Editing a minibinder against a Pedomonas protein

The target is an invasion associated locus B family protein from Pedomonas, possibly a single domain of it.

Target sequence: MPHFRALFAPPAPNMVALGLTACALLMAAPTAKAKEAIGAYGDWAAFRDEAEGKCYIVSPPSQTRASARNIRRGAAALSVGVWPGKKIDGQVYAEVGFNMDAGKPVTLKVGSRSFTLLPDGESAWAENGGADETIVGALRRGSTAEVSSTSTRGTQVTDRYSLKGFSAALDAARRACSGKNGAKNGG

Starting binder: MTLAERLLARAKSADLDGDERKPFTVLPESIVDDGDDAALFIVEDEDGDMYVIRATDDDVFYVKVDA

Computed backbone of the complex, before any changes:
Amino acid sequence: MPHFRALFAPPAPNMVALGLTACALLMAAPTAKAKEAIGAYGDWAAFRDEAEGKCYIVSPPSQTRASARNIRRGAAALSVGVWPGKKIDGQVYAEVGFNMDAGKPVTLKVGSRSFTLLPDGESAWAENGGADETIVGALRRGSTAEVSSTSTRGTQVTDRYSLKGFSAALDAARRACSGKNGAKNGG
Amino acid sequence: MTLAERLLARAKSADLDGDERKPFTVLPESIVDDGDDAALFIVEDEDGDMYVIRATDDDVFYVKVDA
């Protein structure tokens, strides 16, 4: 029998393994992030944190003044948080990057209006939800905001923030956390 | 060259989080140039940490997202 043999060894299993390997490589993509950038709006950025069920807007300062030179401080920011699951639609939050003297006032100025924030360590916030609502209203109408505070060493610091894009950023954050497509959830 | 493009080059020279110039990627839809003297960027470093950067010709300010 002259016709023979070498034809009977097809390598069957390798093709399945190659296909699976290719699919696995395509699926080995992303490190899922709990936080998502919604966008930038003037001098304000908006984020969604799906793990915490919150959205927020944040701006770094446009200018900083201090009563002393060479102070050590972390980054400063002004923020507004939205937590629909906690019925919070605008919690005002300032970070100053140093430990504040709790015996000294923290002042948020918007135009001719002045508001008191309550210091706690390196952070300050409005007294209650009514104060938050009033401050957010002022921030929507203003052009600049200034946060003034005093460190535990007595250094006075004023951080200025541009409010360009504040309303657009806040509206985007509220929309993202409402789960509705542009519905009237700010009313 | 737009204001945002010029200021991005300045922001890339800034130290973030106290480190010498760490690599970062600008999120494309995050670049805002309103015609004023400032631009805002949302950036992400190699560790996945995000920052908001405000730049002018004189200053660079930043905040780490949920730092």
């Amino acid at each position: 029998m002259p016709h023979f043999r070498a034809l009977f060894a097809p390598p069957a299993p390798n093709m399945v393994a190659l296909g699976l390997t290719a699919c696995a490589l395509l699926m080995a993509a992303p490190t899922a992030k709990a936080k998502e950038a919604i966008g930038a709006y003037g001098d304000w950025a908006a984020f969604r944190d799906e793990a915490e069920g919150k959205c927020y807007i944040v701006s770094p300062p446009s200018q900083t003044r201090a009563s002393a030179r060479n102070i050590r401080r972390g980054a400063a920011a002004l923020s507004v948080g939205v937590w629909p699951g906690k019925k919070i639609d605008g919690q005002v939050y300032a970070e100053v990057g140093f430990n504040m003297d709790a015996g000294k006032p923290v002042t948020l100025k918007v135009g001719s209006r002045s508001f008191t924030l309550l210091p706690d360590g390196e952070s300050a916030w409005a007294e209650n939800g009514g104060a938050d609502e009033t401050i957010v209203g002022a921030l929507r109408r203003g052009s600049t905001a200034e946060v003034s505070s005093t460190s535990t060493r007595g250094t006075q610091v004023t951080d200025r923030y541009s409010l360009k894009g504040f309303s657009a950023a806040l509206d985007a954050a509220r929309r993202a956390c409402s789960g509705k497509n542009g519905a009237k959830n700010g009313g | 060259m737009t204001l945002a493009e010029r200021l991005l080059a300045r922001a890339k020279s800034a130290d973030l989080d106290g480190d010498e110039r760490k690599p970062f990627t600008v999120l494309p839809e995050s670049i805002v140039d309103d015609g004023d003297d400032a631009a805002l960027f949302i950036v992400e470093d190699e560790d996945g940490d995000m920052y908001v950067i405000r730049a002018t010709d004189d200053d660079v300010f930043y905040v780490k997202v949920d730092a």

All structures and outcomes here are computed predictions, and none comes from a laboratory measurement.

Q: The binder's Ile42, on its second strand, rests against the target's Ala37, Gly39, Ala45 and Phe47. What does I42M do?

A: Predicted affinity is about the same, so the starting design remains the incumbent, the best so far. Methionine keeps those contacts and adds the target's Ala40. Either hydrophobic side chain seems to suit this nonpolar patch.

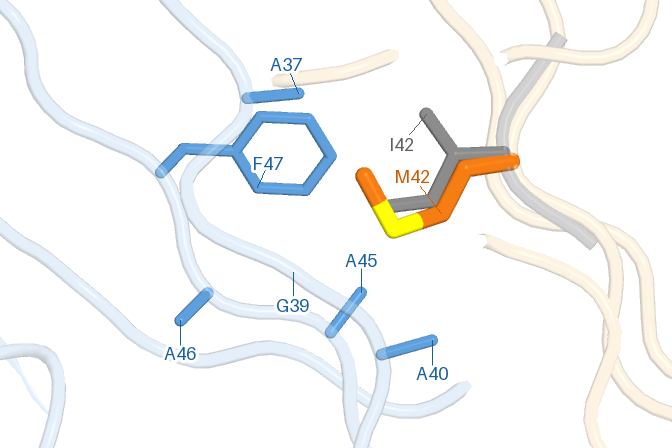
I42M by the target's Ala37, Gly39, Ala40, Ala45 and Phe47, with the old side chain gray, the new one orange and target residues blue. Only one of the repeated predictions is pictured each time, with dashes for its possible hydrogen bonds; the discussion ignores those that don't recur across predictions.

Q: The binder's loop residue Asp66 forms a salt bridge with the target's Lys35 and a hydrogen bond to Tyr56, and lies near the like-charged Asp49. How does D66W fare?

A: Predicted affinity is higher, and this variant becomes the incumbent. Tryptophan lies against the target's Lys35, Phe47, Asp49, Lys54, Cys55 and Tyr56, with a backbone hydrogen bond to Tyr56. Broader contact and relief from charge repulsion probably outweigh the lost salt bridge.

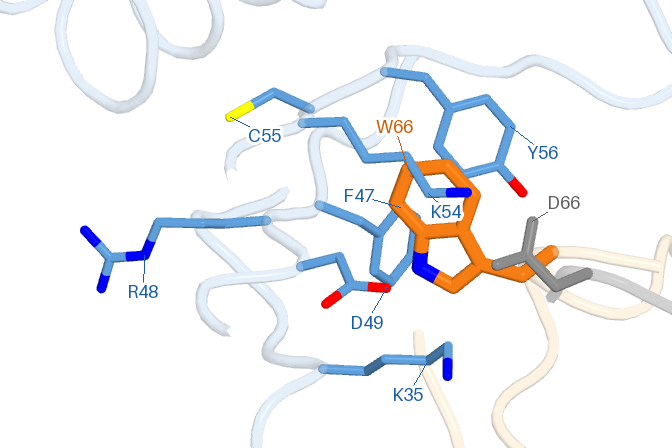
D66W with the target's Lys35, Phe47, Asp49, Lys54, Cys55 and Tyr56.

Q: On the binder's third strand, Val52 sits against the target's Ala45, Phe47 and Pro60. What happens with V52K?

A: The variant is far inferior by the score and is discarded. No reliable bound arrangement emerges, so its contacts are unknown. A long, charged side chain probably cannot be buried among these nonpolar neighbours.

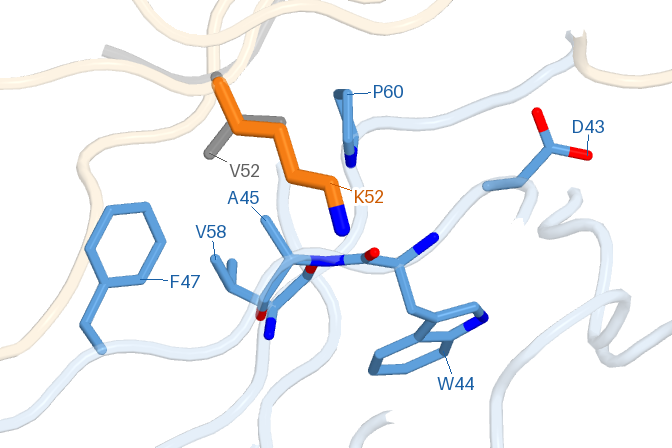
V52K laid onto the earlier design's pose, near the target's Ala45, Phe47 and Pro60.

Q: Further along that strand, the binder's Arg54 touches the target's Ser62 and forms a salt bridge with Asp43. What comes of R54S?

A: Predicted affinity is lower, and the incumbent stays. Serine meets only the target's Pro60, and seems too short to cover Asp43 and Ser62.

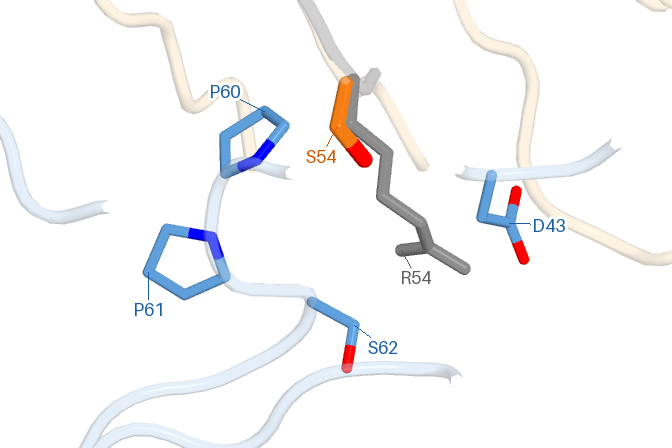
R54S with the target's Asp43, Pro60 and Ser62.

Q: The binder's Leu40, on the second strand, leans on the target's Asp43 and Trp44. How does L40G compare?

A: It is inferior by the score, so leucine stays. Glycine makes no lasting contact. The binder's fourth strand gains some contacts, but its Val32 leaves the target's Ala40 and its Ile42 leaves Ala37. Removing the side chain likely opens a gap, and glycine may also loosen the strand.

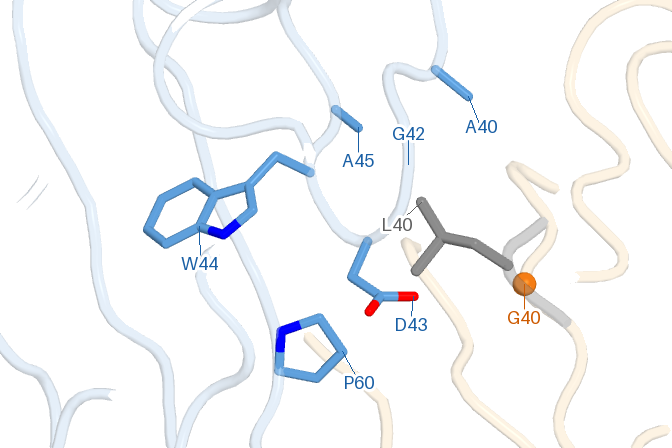
L40G with the target's Asp43, Trp44, Ala45 and Pro60.

Q: The binder's C-terminal Ala67 only grazes the target's Glu95. Does A67N matter?

A: Predicted affinity is essentially unchanged, and the edit is not kept. Asparagine also just brushes Glu95, so this position appears peripheral.

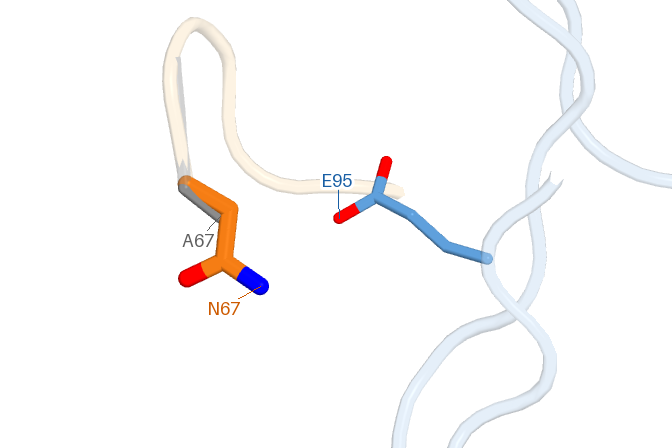
A67N beside the target's Glu95.

Q: What about R54Y, which puts an aromatic ring where the binder's arginine meets the target's Asp43 and Ser62?

A: Predicted affinity is much lower, and arginine stays. Tyrosine touches the target's Asp43, Pro60 and Ser62 without a salt bridge, while the binder's Trp66 loses the target's Asp49, Lys54 and Cys55. The rigid ring may shift how the binder sits, though the contacts do not fully explain so large a drop.

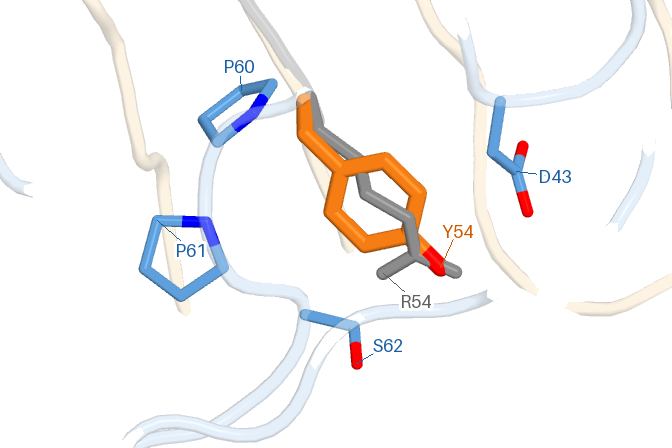
R54Y with the target's Asp43, Pro60 and Ser62.

Q: Pro28, on the binder's first strand, has no consistent contact with the target. What is the effect of P28A?

A: The variant is superior by the score and becomes the incumbent, carrying both D66W and P28A. Alanine only skims the target's Gly39 and Ala40. Nearby, however, the binder's Ser30 now meets the target's Ala40 and Gly42 and hydrogen bonds to the Gly42 backbone, while a few contacts elsewhere lapse. Proline restricts the backbone, so removing it plausibly lets this strand settle against the target.

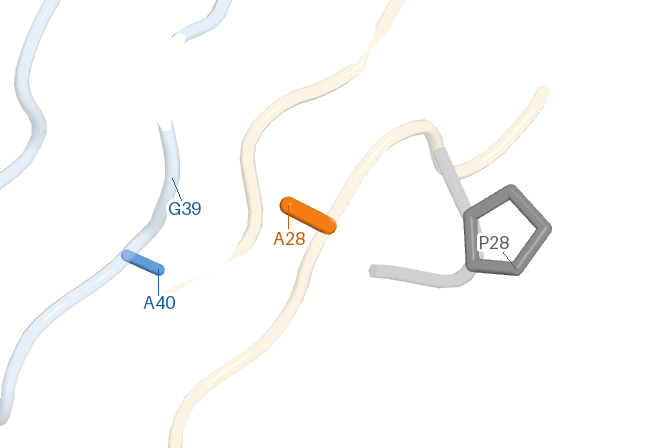
P28A near the target's Gly39 and Ala40, with the old binder laid onto the new pose.

Q: The binder's Arg54 still pairs with the target's Asp43 and touches Ser62. Where does R54P lead?

A: To much lower predicted affinity, so the incumbent holds. Proline reaches only the target's Pro60, and the binder's Val32, Asp34 and Leu40 also lose contacts. Besides being short, proline lacks a backbone amide hydrogen and may distort the strand.

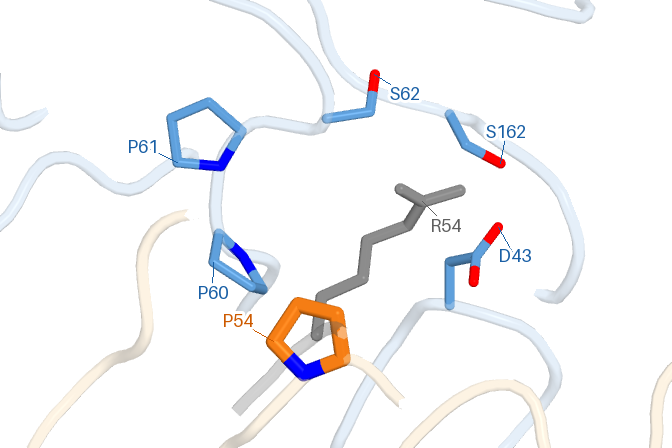
R54P with the target's Asp43, Pro60 and Ser62.

Q: The binder's Glu29, on the first strand, has only glancing contact with the target's Ala40. What does E29D change?

A: Little by the score, and glutamate is retained. Aspartate keeps the charge and the same faint contact, so side-chain length seems unimportant here.

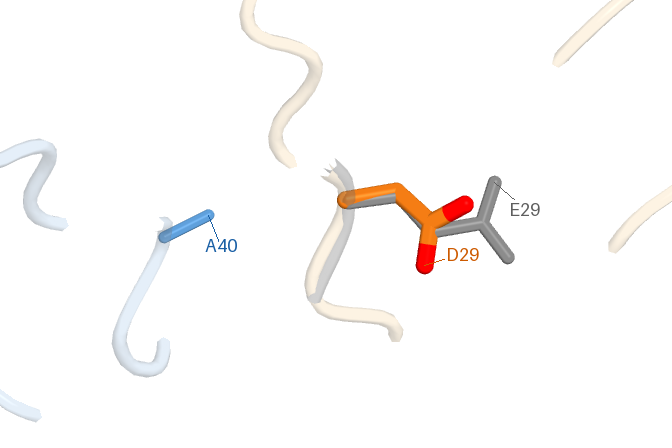
E29D beside the target's Ala40.

Q: R54L replaces the binder's arginine, which contacts the target's Asp43 and Ser62, with a branched hydrocarbon. How does it do?

A: Predicted affinity is about level, and the incumbent keeps arginine. Leucine touches the target's Asp43, Pro60 and Ser62 with no charge at all, so the salt bridge appears dispensable. Taken together, the edits here suggest a need for an aliphatic stretch that reaches Asp43 and Ser62: serine and proline fall short, and tyrosine may be too bulky.

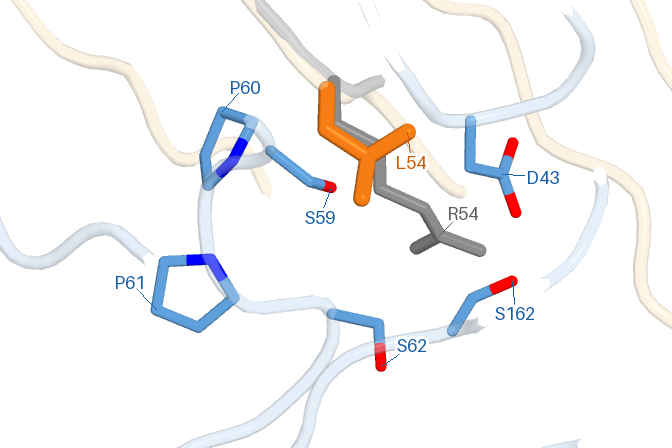
R54L with the target's Asp43, Pro60 and Ser62.

Q: In a binder loop, Asp36 forms a salt bridge with the target's Lys164. What follows from D36G?

A: The variant ties by the score and is set aside. Glycine makes no regular contact with the target. The bridge may be worth little, or the binder's Asp34, which pairs with the same lysine, may suffice.

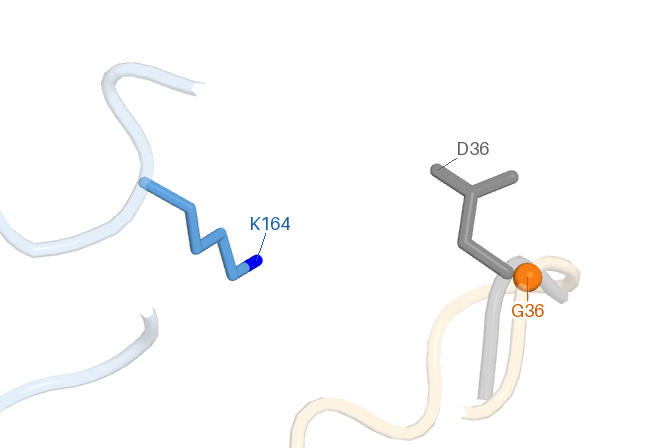
D36G near the target's Lys164.

Q: The binder's Met50, on the third strand, lies against the target's Lys35 and Phe47. How does M50F turn out?

A: There is no clear change in predicted affinity, and methionine stays. Phenylalanine meets the same partners, suggesting that this spot has room for a ring but gains nothing from it.

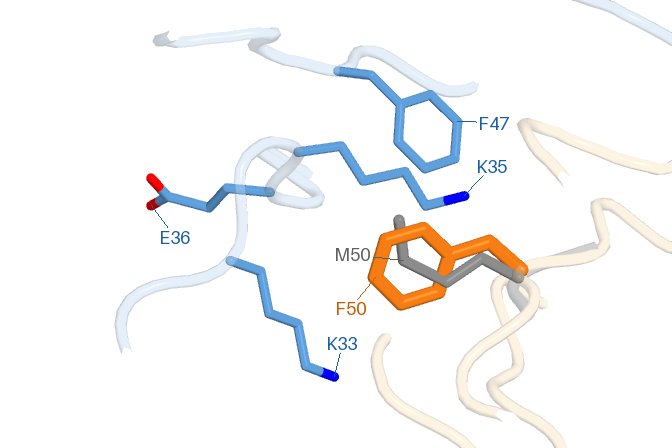
M50F with the target's Lys35 and Phe47.

Q: The binder's loop residue Asp34 has its own salt bridge with the target's Lys164. What happens with D34E?

A: Predicted affinity holds about steady, and the edit is not adopted. Glutamate rests against Lys164 with a backbone hydrogen bond, and the salt bridges from both binder positions 34 and 36 disappear. Precise charge pairing seems to matter little here.

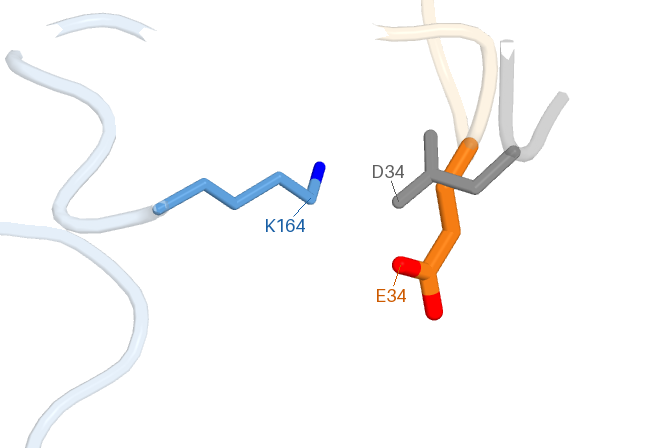
D34E beside the target's Lys164.

Q: On the binder's fourth strand, Phe61 covers the target's Pro61, Ser62, Gln63 and Thr64. How does F61R compare?

A: The two are comparable by the score, so phenylalanine remains. Arginine touches the target's Gln63 and hydrogen bonds to Thr64. On this fairly polar stretch, a hydrogen bond may make up for narrower coverage.

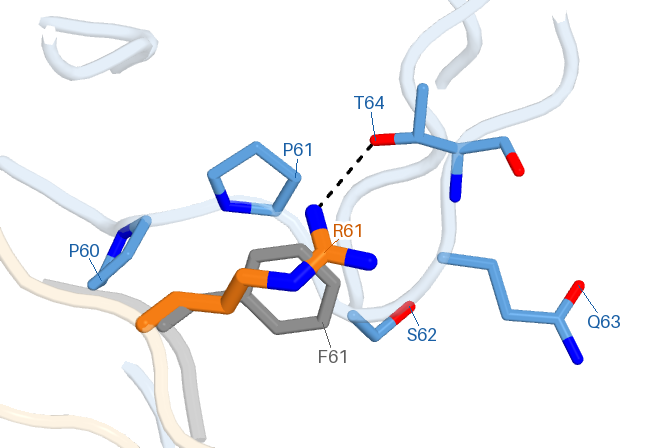
F61R with the target's Pro61, Ser62, Gln63 and Thr64.

Q: Asp59, in a binder loop, lightly brushes the target's Ser62. What does D59S do?

A: Predicted affinity hardly moves, and the incumbent stands. Serine makes the same marginal contact, so the charge probably contributes little.

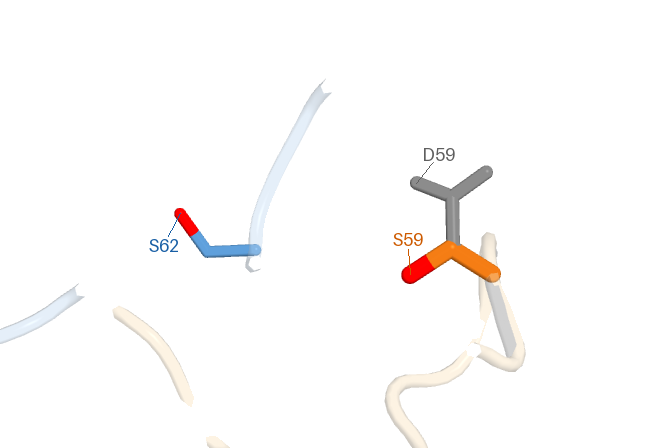
D59S beside the target's Ser62.

The best design overall carries D66W and P28A. Its predicted affinity is much higher than the starting binder's, and its interface is modelled with confidence.

Final binder: MTLAERLLARAKSADLDGDERKPFTVLAESIVDDGDDAALFIVEDEDGDMYVIRATDDDVFYVKVWA

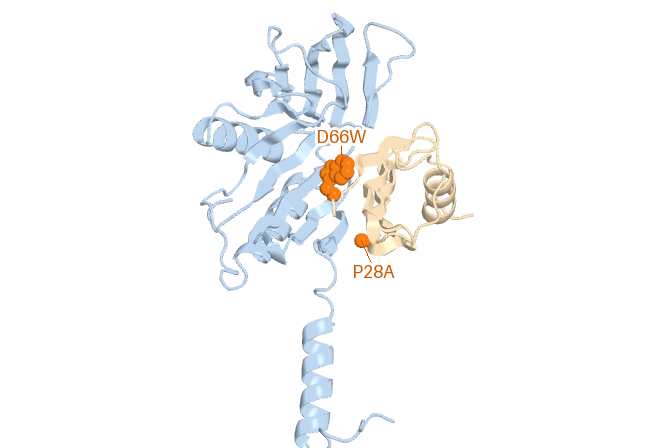
The final complex, with the target pale blue, the binder pale orange and the side chains that differ from the start as orange spheres.

For this target, the predictions favor a hydrophobic binder surface over the target's Ala45, Phe47 and Pro60. The binder's Leu40, Ile42, Met50 and Val52 form its centre, with Val63 and Val65 alongside. Methionine is tolerated at 42 and phenylalanine at 50. Binder position 54 does best with arginine or leucine, which reach the target's Asp43 and Ser62.

At the edges, the predictions favor alanine over proline at binder position 28, with Ser30 hydrogen bonding to the backbone of the target's Gly42. They also favor tryptophan over aspartate at 66. Trp66's contacts vary between models and are not among the final design's steady ones, so removing the negative charge near the target's Asp49 may matter as much as adding the ring.

Binder positions 29, 34, 36, 59, 61 and 67 accept the edits tried with little predicted effect, even where a salt bridge to the target's Lys164 is lost. The binder edits to avoid, by these predictions, are lysine at 52, glycine at 40, and serine, tyrosine or proline at 54.